# An antibody Fv against a TNase-like domain

The starting design is an antibody Fv that sits across the helices and neighbouring loops of a TNase-like domain-containing protein from Alphaproteobacteria. All structures and binding outcomes here are computed, not measured.

Target sequence: MGRGTCVIDGDTIIVEREHIRIANIDAPEIGHPKCDAERRLGLVAKRRLAALMASGEIEISRGDPVNGRKKDRYGRTLATIYVDGIDVGETLVGEELARPWRGRREPWCN

Starting design: VH: QVQLVQSGAEVKKPGASVKVSCKAFGYNFTMHSMHWVRQAPGQGLEWVGWIRPKSGKTNYAQKFQGRVTMTRDTSISTAYMELSRLRSDDTAVYYCARAGKKRGLGGIWGQGTMVTVSS VL: DIQMTQSPSSVSASVGDRVTIACRASESIYKLLNWYQQRPGKAPQLLIYATRRLQSGVPSRFSGSGSGTDFTLTINSLQPEDFATYYCQQYLDSTLTFGGGTKLEIK

Here is the predicted structure of the unmutated complex.
Amino acid sequence: MGRGTCVIDGDTIIVEREHIRIANIDAPEIGHPKCDAERRLGLVAKRRLAALMASGEIEISRGDPVNGRKKDRYGRTLATIYVDGIDVGETLVGEELARPWRGRREPWCN
Amino acid sequence: QVQLVQSGAEVKKPGASVKVSCKAFGYNFTMHSMHWVRQAPGQGLEWVGWIRPKSGKTNYAQKFQGRVTMTRDTSISTAYMELSRLRSDDTAVYYCARAGKKRGLGGIWGQGTMVTVSS
Amino acid sequence: DIQMTQSPSSVSASVGDRVTIACRASESIYKLLNWYQQRPGKAPQLLIYATRRLQSGVPSRFSGSGSGTDFTLTINSLQPEDFATYYCQQYLDSTLTFGGGTKLEIK
């Protein structure tokens, strides 16, 4: 975590003091997990996102690509994040470290 | 027909440098990281580092910090790895390998470049 | 760096056998593990990614399993072309690491 870029969890980053929620994915919670397995997976997702973000130049495509909204209800910028042209959200979904966001948070615990 | 074609074998003396090239065909060179992996005779695979061709950003294994430099020329879709202050234990086949978009180091590898360091 | 340990270092087997190769990570890598096959004189080829997903063109006799720190490659009904060296490799971090390899030899 360097100055200017900070990974908070698997779907939340800060870039140049802008709080960004990665659109259309949902990562396991670290702060308020419903089970220990969720917290552990959330820490893996955070670590993986940090590695992806560190691997090249960041490009932020602001706005929810589905509906055009610019901010979520908590005031975070909704965006798609690319590192050297590769969508990191899609990468995390393919790695099972996040899920596609379908309008509600799906359980990470069973 | 995605392909990586590497430069030919090199013989070097200790203390010299070597620069291996890896030319990419059949895909958008800037959309994938390029990794370098080496294999000493009779030994396992050893990751050297990667380069992101679009930005030029690199990441090297700690063992090679200060001795390796990875570069690229996007106009000719070519990645380079230069290793300096060569020692005899740098004798190895050096491979370039393209990262997969969703699977880390992917299945596209160059043919390998033998670098022999001997007095 | 995440250390990857393979066992055994070599195994002798016959055509038709079932072979299991183990890989252990020094810390949890979840499912971010690849398996490679390397035939003598050739570059490695990706066999399995994300622990258990077969690369296109890989026969169904290959399978992978595991999560966290302990992983297994299984070859059911070994064929002559399967005599090669197999490597696991983690990709959780931006610094990649390989296991030491397992050489599969004809008995």
């Amino acid at each position: 975590m360097g100055r200017g870029t900070c990974v908070i969890d698997g779907d939340t980053i800060i870039v140049e003091r802008e709080h960004i929620r990665i659109a259309n994915i949902d990562a396991p919670e670290i702060g308020h997990p419903k089970c220990d397995a969720e917290r552990r997976l959330g820490l893996v997702a955070k670590r993986r996102l940090a590695a992806l973000m560190a691997s090249g130049e960041i490009e932020i495509s602001r706005g929810d690509p589905v509906n055009g909204r610019k901010k979520d209800r908590y005031g975070r910028t909704l965006a798609t994040i690319y590192v050297d042209g590769i969508d990191v959200g899609e990468t995390l979904v393919g790695e099972e470290l996040a899920r596609p966001w379908r309008g509600r948070r799906e359980p990470w615990c069973n | 027909q995605v392909q990586l074609v590497q430069s030919g074998a090199e013989v070097k003396k200790p203390g010299a440098s070597v620069k291996v090239s890896c030319k990419a065909f059949g895909y958008n060179f800037t959309m994938h990281s390029m990794h370098w992996v080496r294999q000493a005779p009779g030994q396992g695979l050893e990751w050297v580092g990667w380069i992101r061709p679009k930005s030029g950003k690199t990441n090297y294994a700690q063992k090679f910090q200060g001795r390796v430099t990875m570069t690229r020329d996007t106009s000719i879709s070519t990645a380079y790895m230069e290793l300096s202050r060569l020692r005899s234990d740098d004798t190895a086949v050096y491979y370039c390998a393209r990262a997969g978009k969703k699977r880390g180091l992917g299945g596209i590898w160059g043919q390998g470049t033998m670098v022999t360091v001997s007095s | 760096d995440i250390q990857m340990t393979q066992s055994p270092s070599s195994v002798s087997a016959s055509v038709g056998d079932r072979v299991t190769i183990a890989c252990r990570a020094s810390e949890s890598i979840y499912k971010l593990l690849n398996w490679y096959q390397q035939r003598p004189g050739k570059a490695p080829q990706l066999l399995i990614y994300a622990t258990r997903r077969l690369q296109s063109g890989v026969p169904s006799r290959f399978s992978g399993s595991g999560s966290g720190t302990d992983f297994t490659l299984t070859i059911n009904s070994l064929q002559p072309e399967d005599f090669a060296t197999y490597y696991c490799q983690q990709y959780l971090d931006s610094t990649l690491t390989f296991g030491g390899g397992t050489k599969l030899e004809i008995k």

Residues are numbered sequentially along each chain, without an antibody numbering scheme. Binder residues are marked VH or VL, and unmarked residues belong to the target.

VL covers a nonpolar patch at L41, V44 and L97, along with basic R47 and R48 and acidic E95 and E96. VH uses CDR-H2 to meet A54, S55, G56 and D84. This design is the first running best, and each mutant is made from the running best and compared with it.

## VL around R48 and E96

Should I prioritize VL R53->H when choosing which binders to make? There is no particular reason to: predicted binding is about the same, and the running best stays. The arginine forms a salt bridge with E96, whereas histidine makes no lasting contact. Neighbouring VL R52 takes up a bridge to E96, which probably covers the loss.

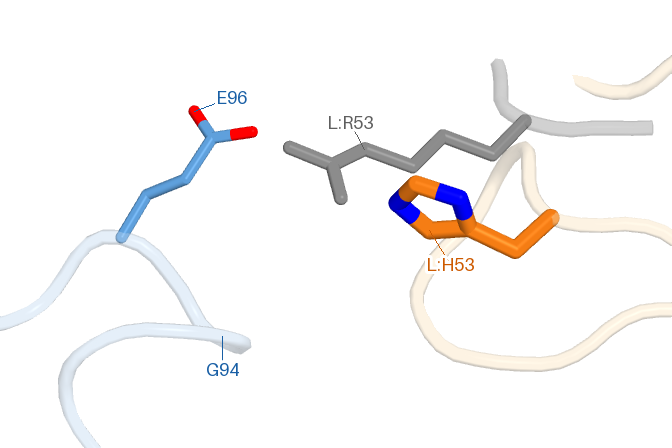
VL R53->H near G94 and E96, with the old side chain in gray, the new one in orange and target residues in blue. Here and below, any dashes link polar atoms that lie close in one sampled model; the description keeps to bonds found in a majority of the models.

Does VL L32->F + VL L92->D move binding up, down or not at all? Far down, by prediction, and the pair is dropped. Both leucines lie against R48, with VL L32 also touching E95 and VL L92 touching R47 and hydrogen bonding to R48 through its backbone. The mutant cannot be placed reliably on the target, so its contacts are unknown and neither substitution can be blamed alone.

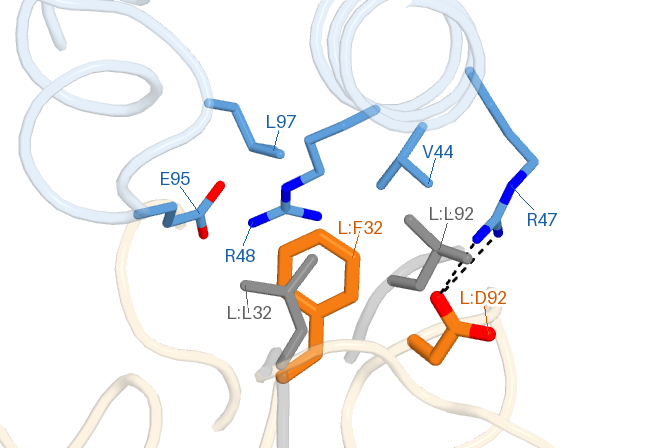
VL L32->F + VL L92->D among V44, R47, R48, E95 and L97.

## CDR-H2 beside D84

Could VH K54->D boost binding? No, it is predicted to reduce binding, so lysine stays. The lysine rests against D84, while aspartate brings a negative charge close to both D84 and E57. Repulsion is the likely cost.

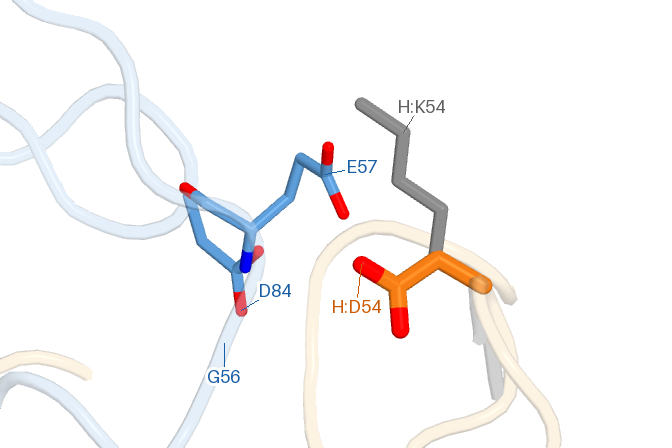
VH K54->D near G56, E57 and D84, with the old binder overlaid on the new pose.

Is VH K54->R a mutant to prioritize? Not especially: computed binding is about level, and it is not adopted. Arginine keeps the contact with D84 and adds a salt bridge to E59. Either positive side chain seems to suit this acidic area, and the extra bridge may add little because water competes for such charges.

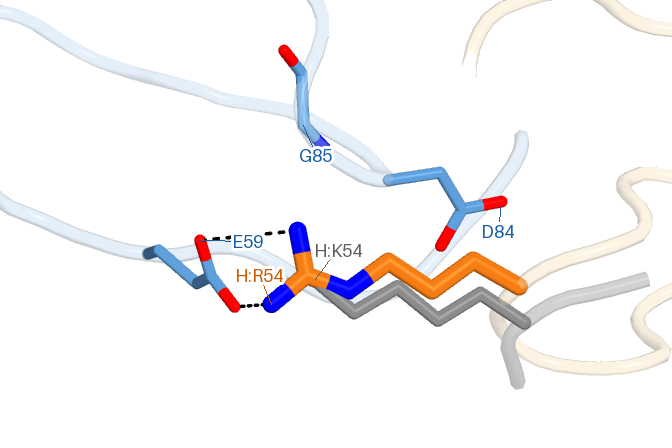
VH K54->R near E59, D84 and G85.

## CDR-L1 over V44 and L97

Up, down or flat: what does VL Y30->I do to binding? The prediction is flat, and tyrosine stays. The tyrosine touches L41, V44, E96 and L97 and hydrogen bonds to the E96 backbone. Isoleucine keeps only V44 and L97, and the salt bridge from VL K31 to E96 also goes. Covering those two nonpolar residues may be this position's main job.

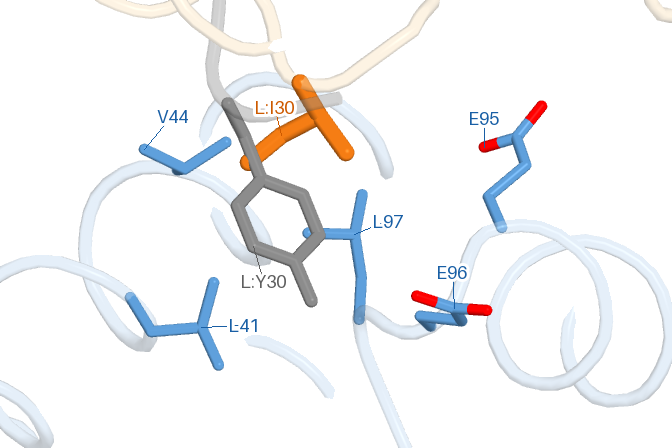
VL Y30->I beside L41, V44, E95, E96 and L97.

Could VL L32->Y strengthen binding? No, modelled binding weakens, and leucine is retained. Tyrosine keeps the leucine's contacts with R48 and E95, reaches L97 and hydrogen bonds to E95. Elsewhere, VH K102 gains contacts with R48 and T91, and VL K31 with E95. These gains do not explain the decline, though a large ring may fit less comfortably here than leucine.

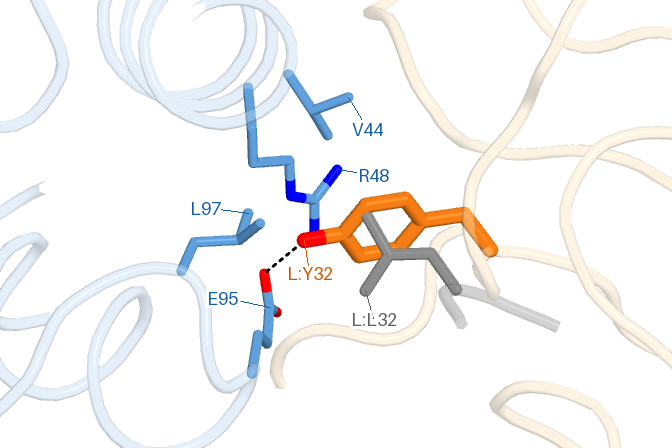
VL L32->Y among V44, R48, E95 and L97.

## CDR-H2 along the S55 loop

Does VH W50->S deserve priority? There is little reason to think so: predicted binding hardly moves, and the running best stands. Tryptophan lies against S55, while serine makes no persistent contact. That packing appears to contribute little in this design.

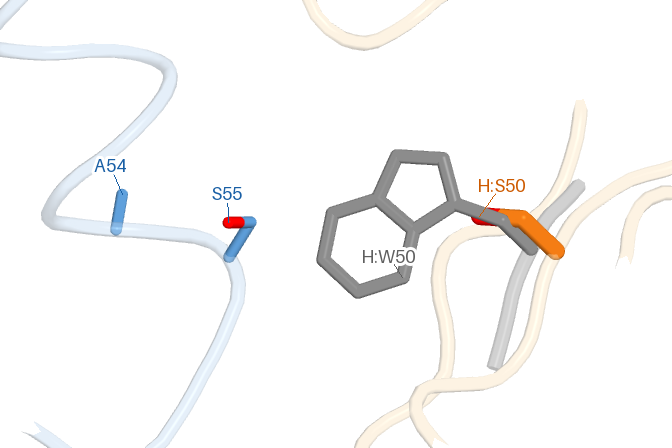
VH W50->S next to A54 and S55.

Is binding up, down or flat with VH R52->S? Up by a large predicted margin, and this mutant becomes the running best. Arginine touches S55 and D84, hydrogen bonds to the S55 backbone and forms a salt bridge with D84. Serine only grazes E57, while across the interface VL Y30 gains a hydrogen bond to the E95 backbone. One inference is that the long arginine, despite its attractive contacts, keeps the rest of the Fv from settling onto the target.

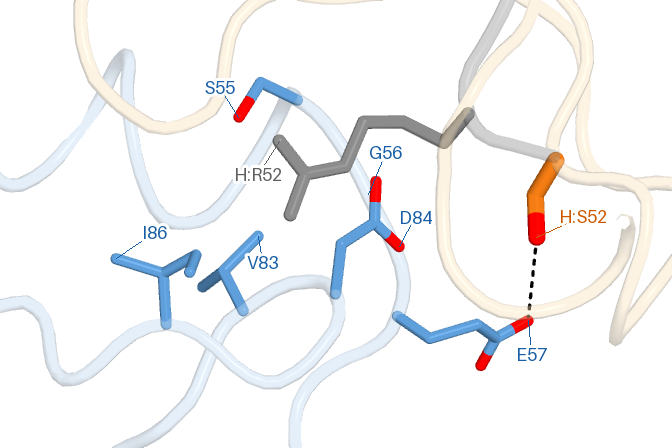
VH R52->S near S55, G56, E57 and D84.

## CDR-H3, CDR-L3 and the surface from R48 to D84

Could VH K102->T + VH R103->P boost binding? Yes, a gain is predicted, and both pass into the running best. VH K102 touches T91, a contact that threonine gives up. VH R103 has no stable partner, while proline lightly brushes R48 and E95. VH W50 also gains a hydrogen bond to the A54 backbone, and VH S55 stops packing against E57. Proline may stiffen the loop, and shedding positive charge near R48 may help, but the two substitutions cannot be credited separately.

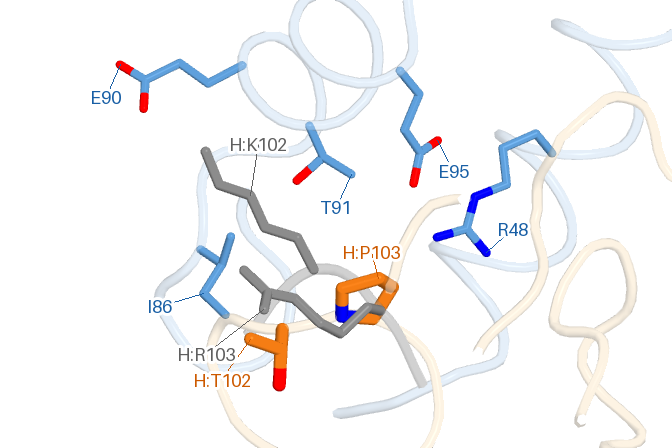
VH K102->T + VH R103->P near R48, I86, E90, T91 and E95.

Should VH L105->V be high on the list to make? No, expected binding falls, and leucine stays. Neither side chain holds a contact with the target. Even so, the mutant loses the hydrogen bonds from VH W50 to A54 and from VH S52 to E57, plus the contact of VH K101 with I86. The effect looks indirect, perhaps because valine, which branches close to the backbone, alters the shape of CDR-H3.

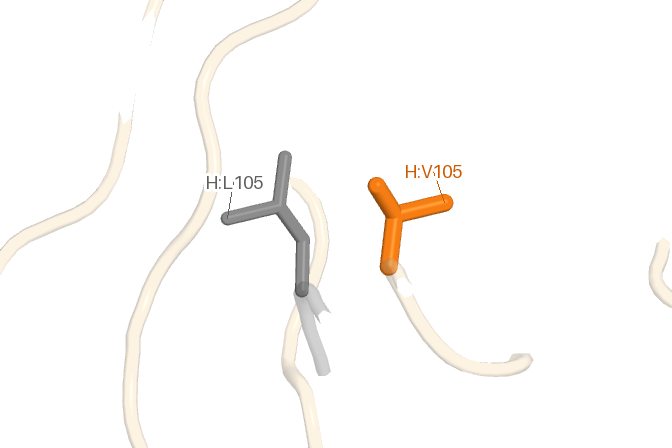
VH L105->V, with no target residue near enough to be shown.

Up, down or flat for VL Y91->H? Sharply down in the prediction, so tyrosine is kept. Both residues hydrogen bond to R48 through their backbone, but only tyrosine also packs against it. VL Y30 gains a contact with E96 and loses its bond to the E95 backbone. The larger, electron-rich tyrosine ring probably offers the arginine a better surface than histidine does.

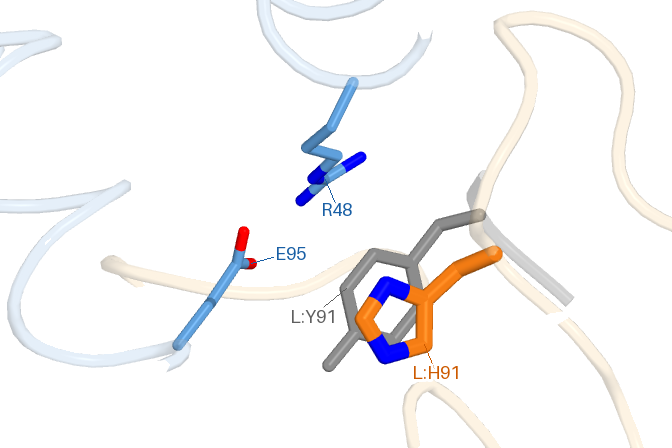
VL Y91->H beside R48 and E95.

Might VH S33->R + VL D93->L tighten binding? No, computed binding is much weaker, and neither is carried forward. VH S33 hydrogen bonds to D84 through both backbone and side chain, whereas arginine bonds to and leans on S55 instead. VL D93 forms a salt bridge with R47, while leucine only skims R47 and A51. CDR-H2 rearranges too: VH W50 loses A54 and G56 contacts, and VH S52 switches from E57 to D84. Each substitution removes a well-matched polar pairing, so either could contribute.

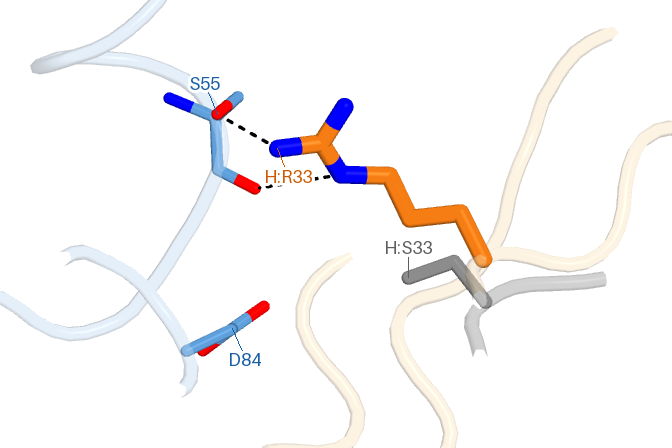
VH S33->R near S55 and D84, with the old binder overlaid on the new pose.

Should I prioritize VH G106->F? Yes, predicted binding rises, and this mutant becomes the running best. Neither glycine nor phenylalanine stays in contact with the target. However, VH P103 gains a backbone hydrogen bond to R48 and settles against L52, while VH K101 leaves I86. Replacing a flexible glycine plausibly steadies CDR-H3 in a shape that presents the proline to the helix.

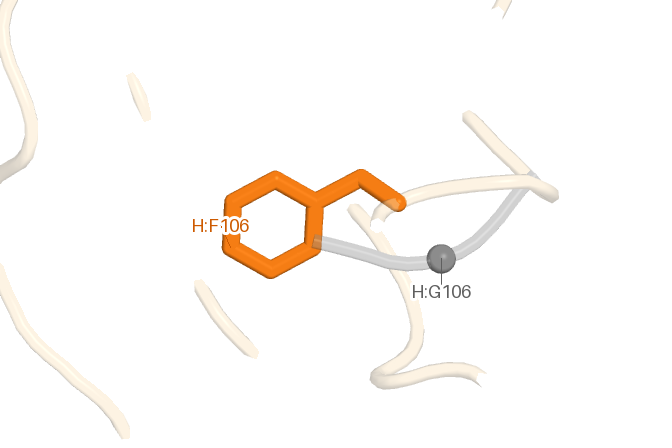
VH G106->F, with no target residue within drawing range.

Which way does binding go with VH S33->R + VH P103->Y? Far down, as modelled, and the running best is unchanged. Arginine again trades the serine's bonds to D84 for contacts with S55, with the same rearrangement of CDR-H2. Tyrosine finds no stable partner, giving up the proline's bond to R48 and its packing against L52 and S55. Suspicion falls on VH S33->R, which is common to both poorly performing pairs, but neither mutant isolates it.

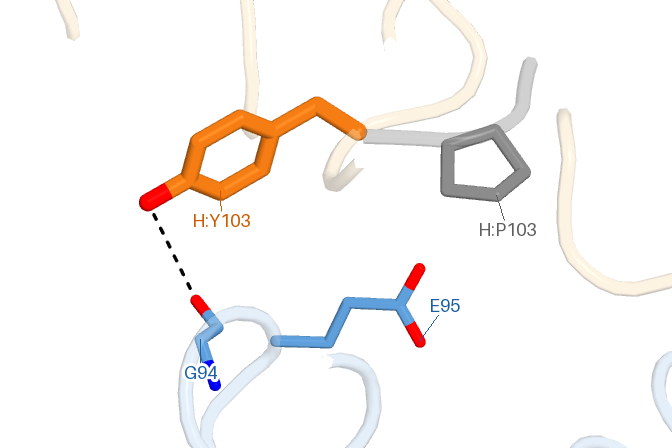
VH P103->Y near G94 and E95, with the old binder overlaid on the new pose.

## The contacts around A54, E57 and D84

Could VH S52->R boost binding in this setting? No, a large loss is predicted, and serine stays. Serine hydrogen bonds to E57. Arginine instead bonds to the A54 and S55 backbones, touches S55 and G56, and forms a salt bridge with D84. Meanwhile VH S33 loses its bonds to D84, and VH W50 its bond to A54. Arginine seems to take partners from its neighbours, which fits the earlier gain on removing it.

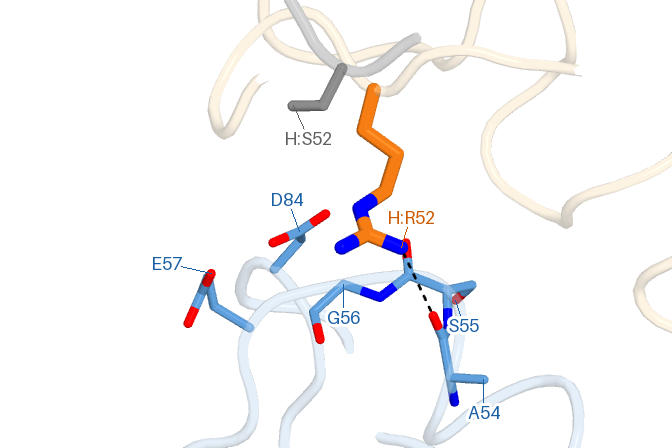
VH S52->R near A54, S55, G56, E57 and D84, with the old binder overlaid on the new pose.

Is VH S33->T worth making first? Not particularly: predicted binding is about equal, so serine remains. Threonine makes the same backbone and side-chain hydrogen bonds to D84. A small hydroxyl-bearing residue seems to be enough, with room for the extra methyl group.

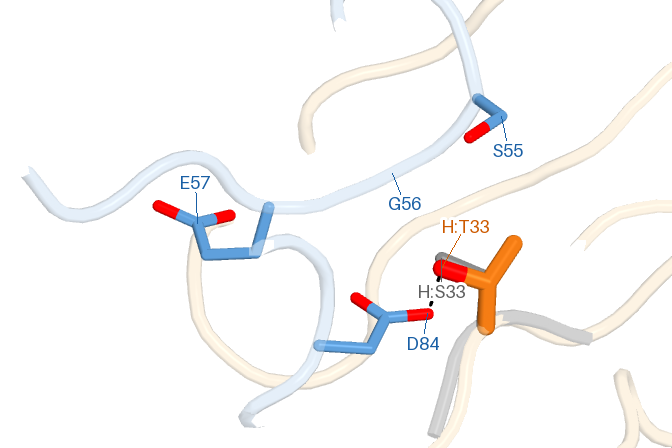
VH S33->T near S55, G56, E57 and D84.

Up, down or flat: how does VL S94->G affect binding? Down, by computation, and serine is kept. Serine nestles against A51 and A54, while glycine makes only slight contact with A51. Lost packing and a looser CDR-L3 backbone are both plausible causes.

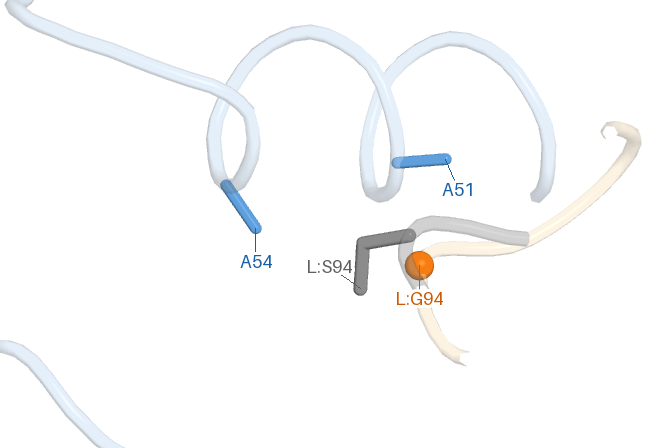
VL S94->G beside A51 and A54.

## The interface as a whole

The best design overall carries VH R52->S + VH K102->T + VH R103->P + VH G106->F, with VL unchanged. It is predicted to bind far better than the start, and its interface is modelled with confidence.

Final design: VH: QVQLVQSGAEVKKPGASVKVSCKAFGYNFTMHSMHWVRQAPGQGLEWVGWISPKSGKTNYAQKFQGRVTMTRDTSISTAYMELSRLRSDDTAVYYCARAGKTPGLFGIWGQGTMVTVSS VL: DIQMTQSPSSVSASVGDRVTIACRASESIYKLLNWYQQRPGKAPQLLIYATRRLQSGVPSRFSGSGSGTDFTLTINSLQPEDFATYYCQQYLDSTLTFGGGTKLEIK

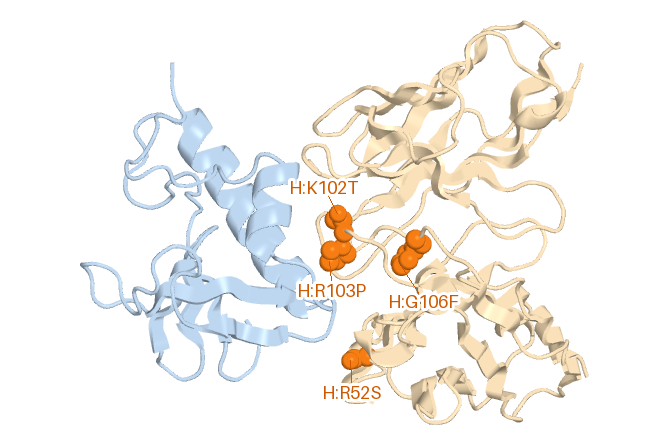
The whole final complex, with the target in pale blue, the binder in pale orange and side chains that differ from the start as orange spheres.

On the helical side of this target, the predictions favor surrounding R48 with VL L32, VL Y91 and VL L92, joined by the backbone of VH P103. Acidic VL E27 and VL D93 pair with R47, VL K31 pairs with E96, and small VL S94 fits against A51 and A54. VL position 30 covers V44 and L97 about as well with isoleucine as with tyrosine.

On the loop side, they favor small hydroxyl side chains: serine or threonine at VH position 33 for D84, and serine at VH position 52 for E57. Lysine or arginine suits VH position 54. In CDR-H3, they favor VH T102 and VH P103 together, along with VH L105 and VH F106, which appear to act through loop shape.

They disfavor arginine at VH position 52 and possibly 33, aspartate at VH position 54, and valine at VH position 105. In VL, they disfavor tyrosine at 32, histidine at 91 and glycine at 94. Extra contacts alone do not raise predicted binding, so a side chain is best judged together with what its neighbours gain or lose.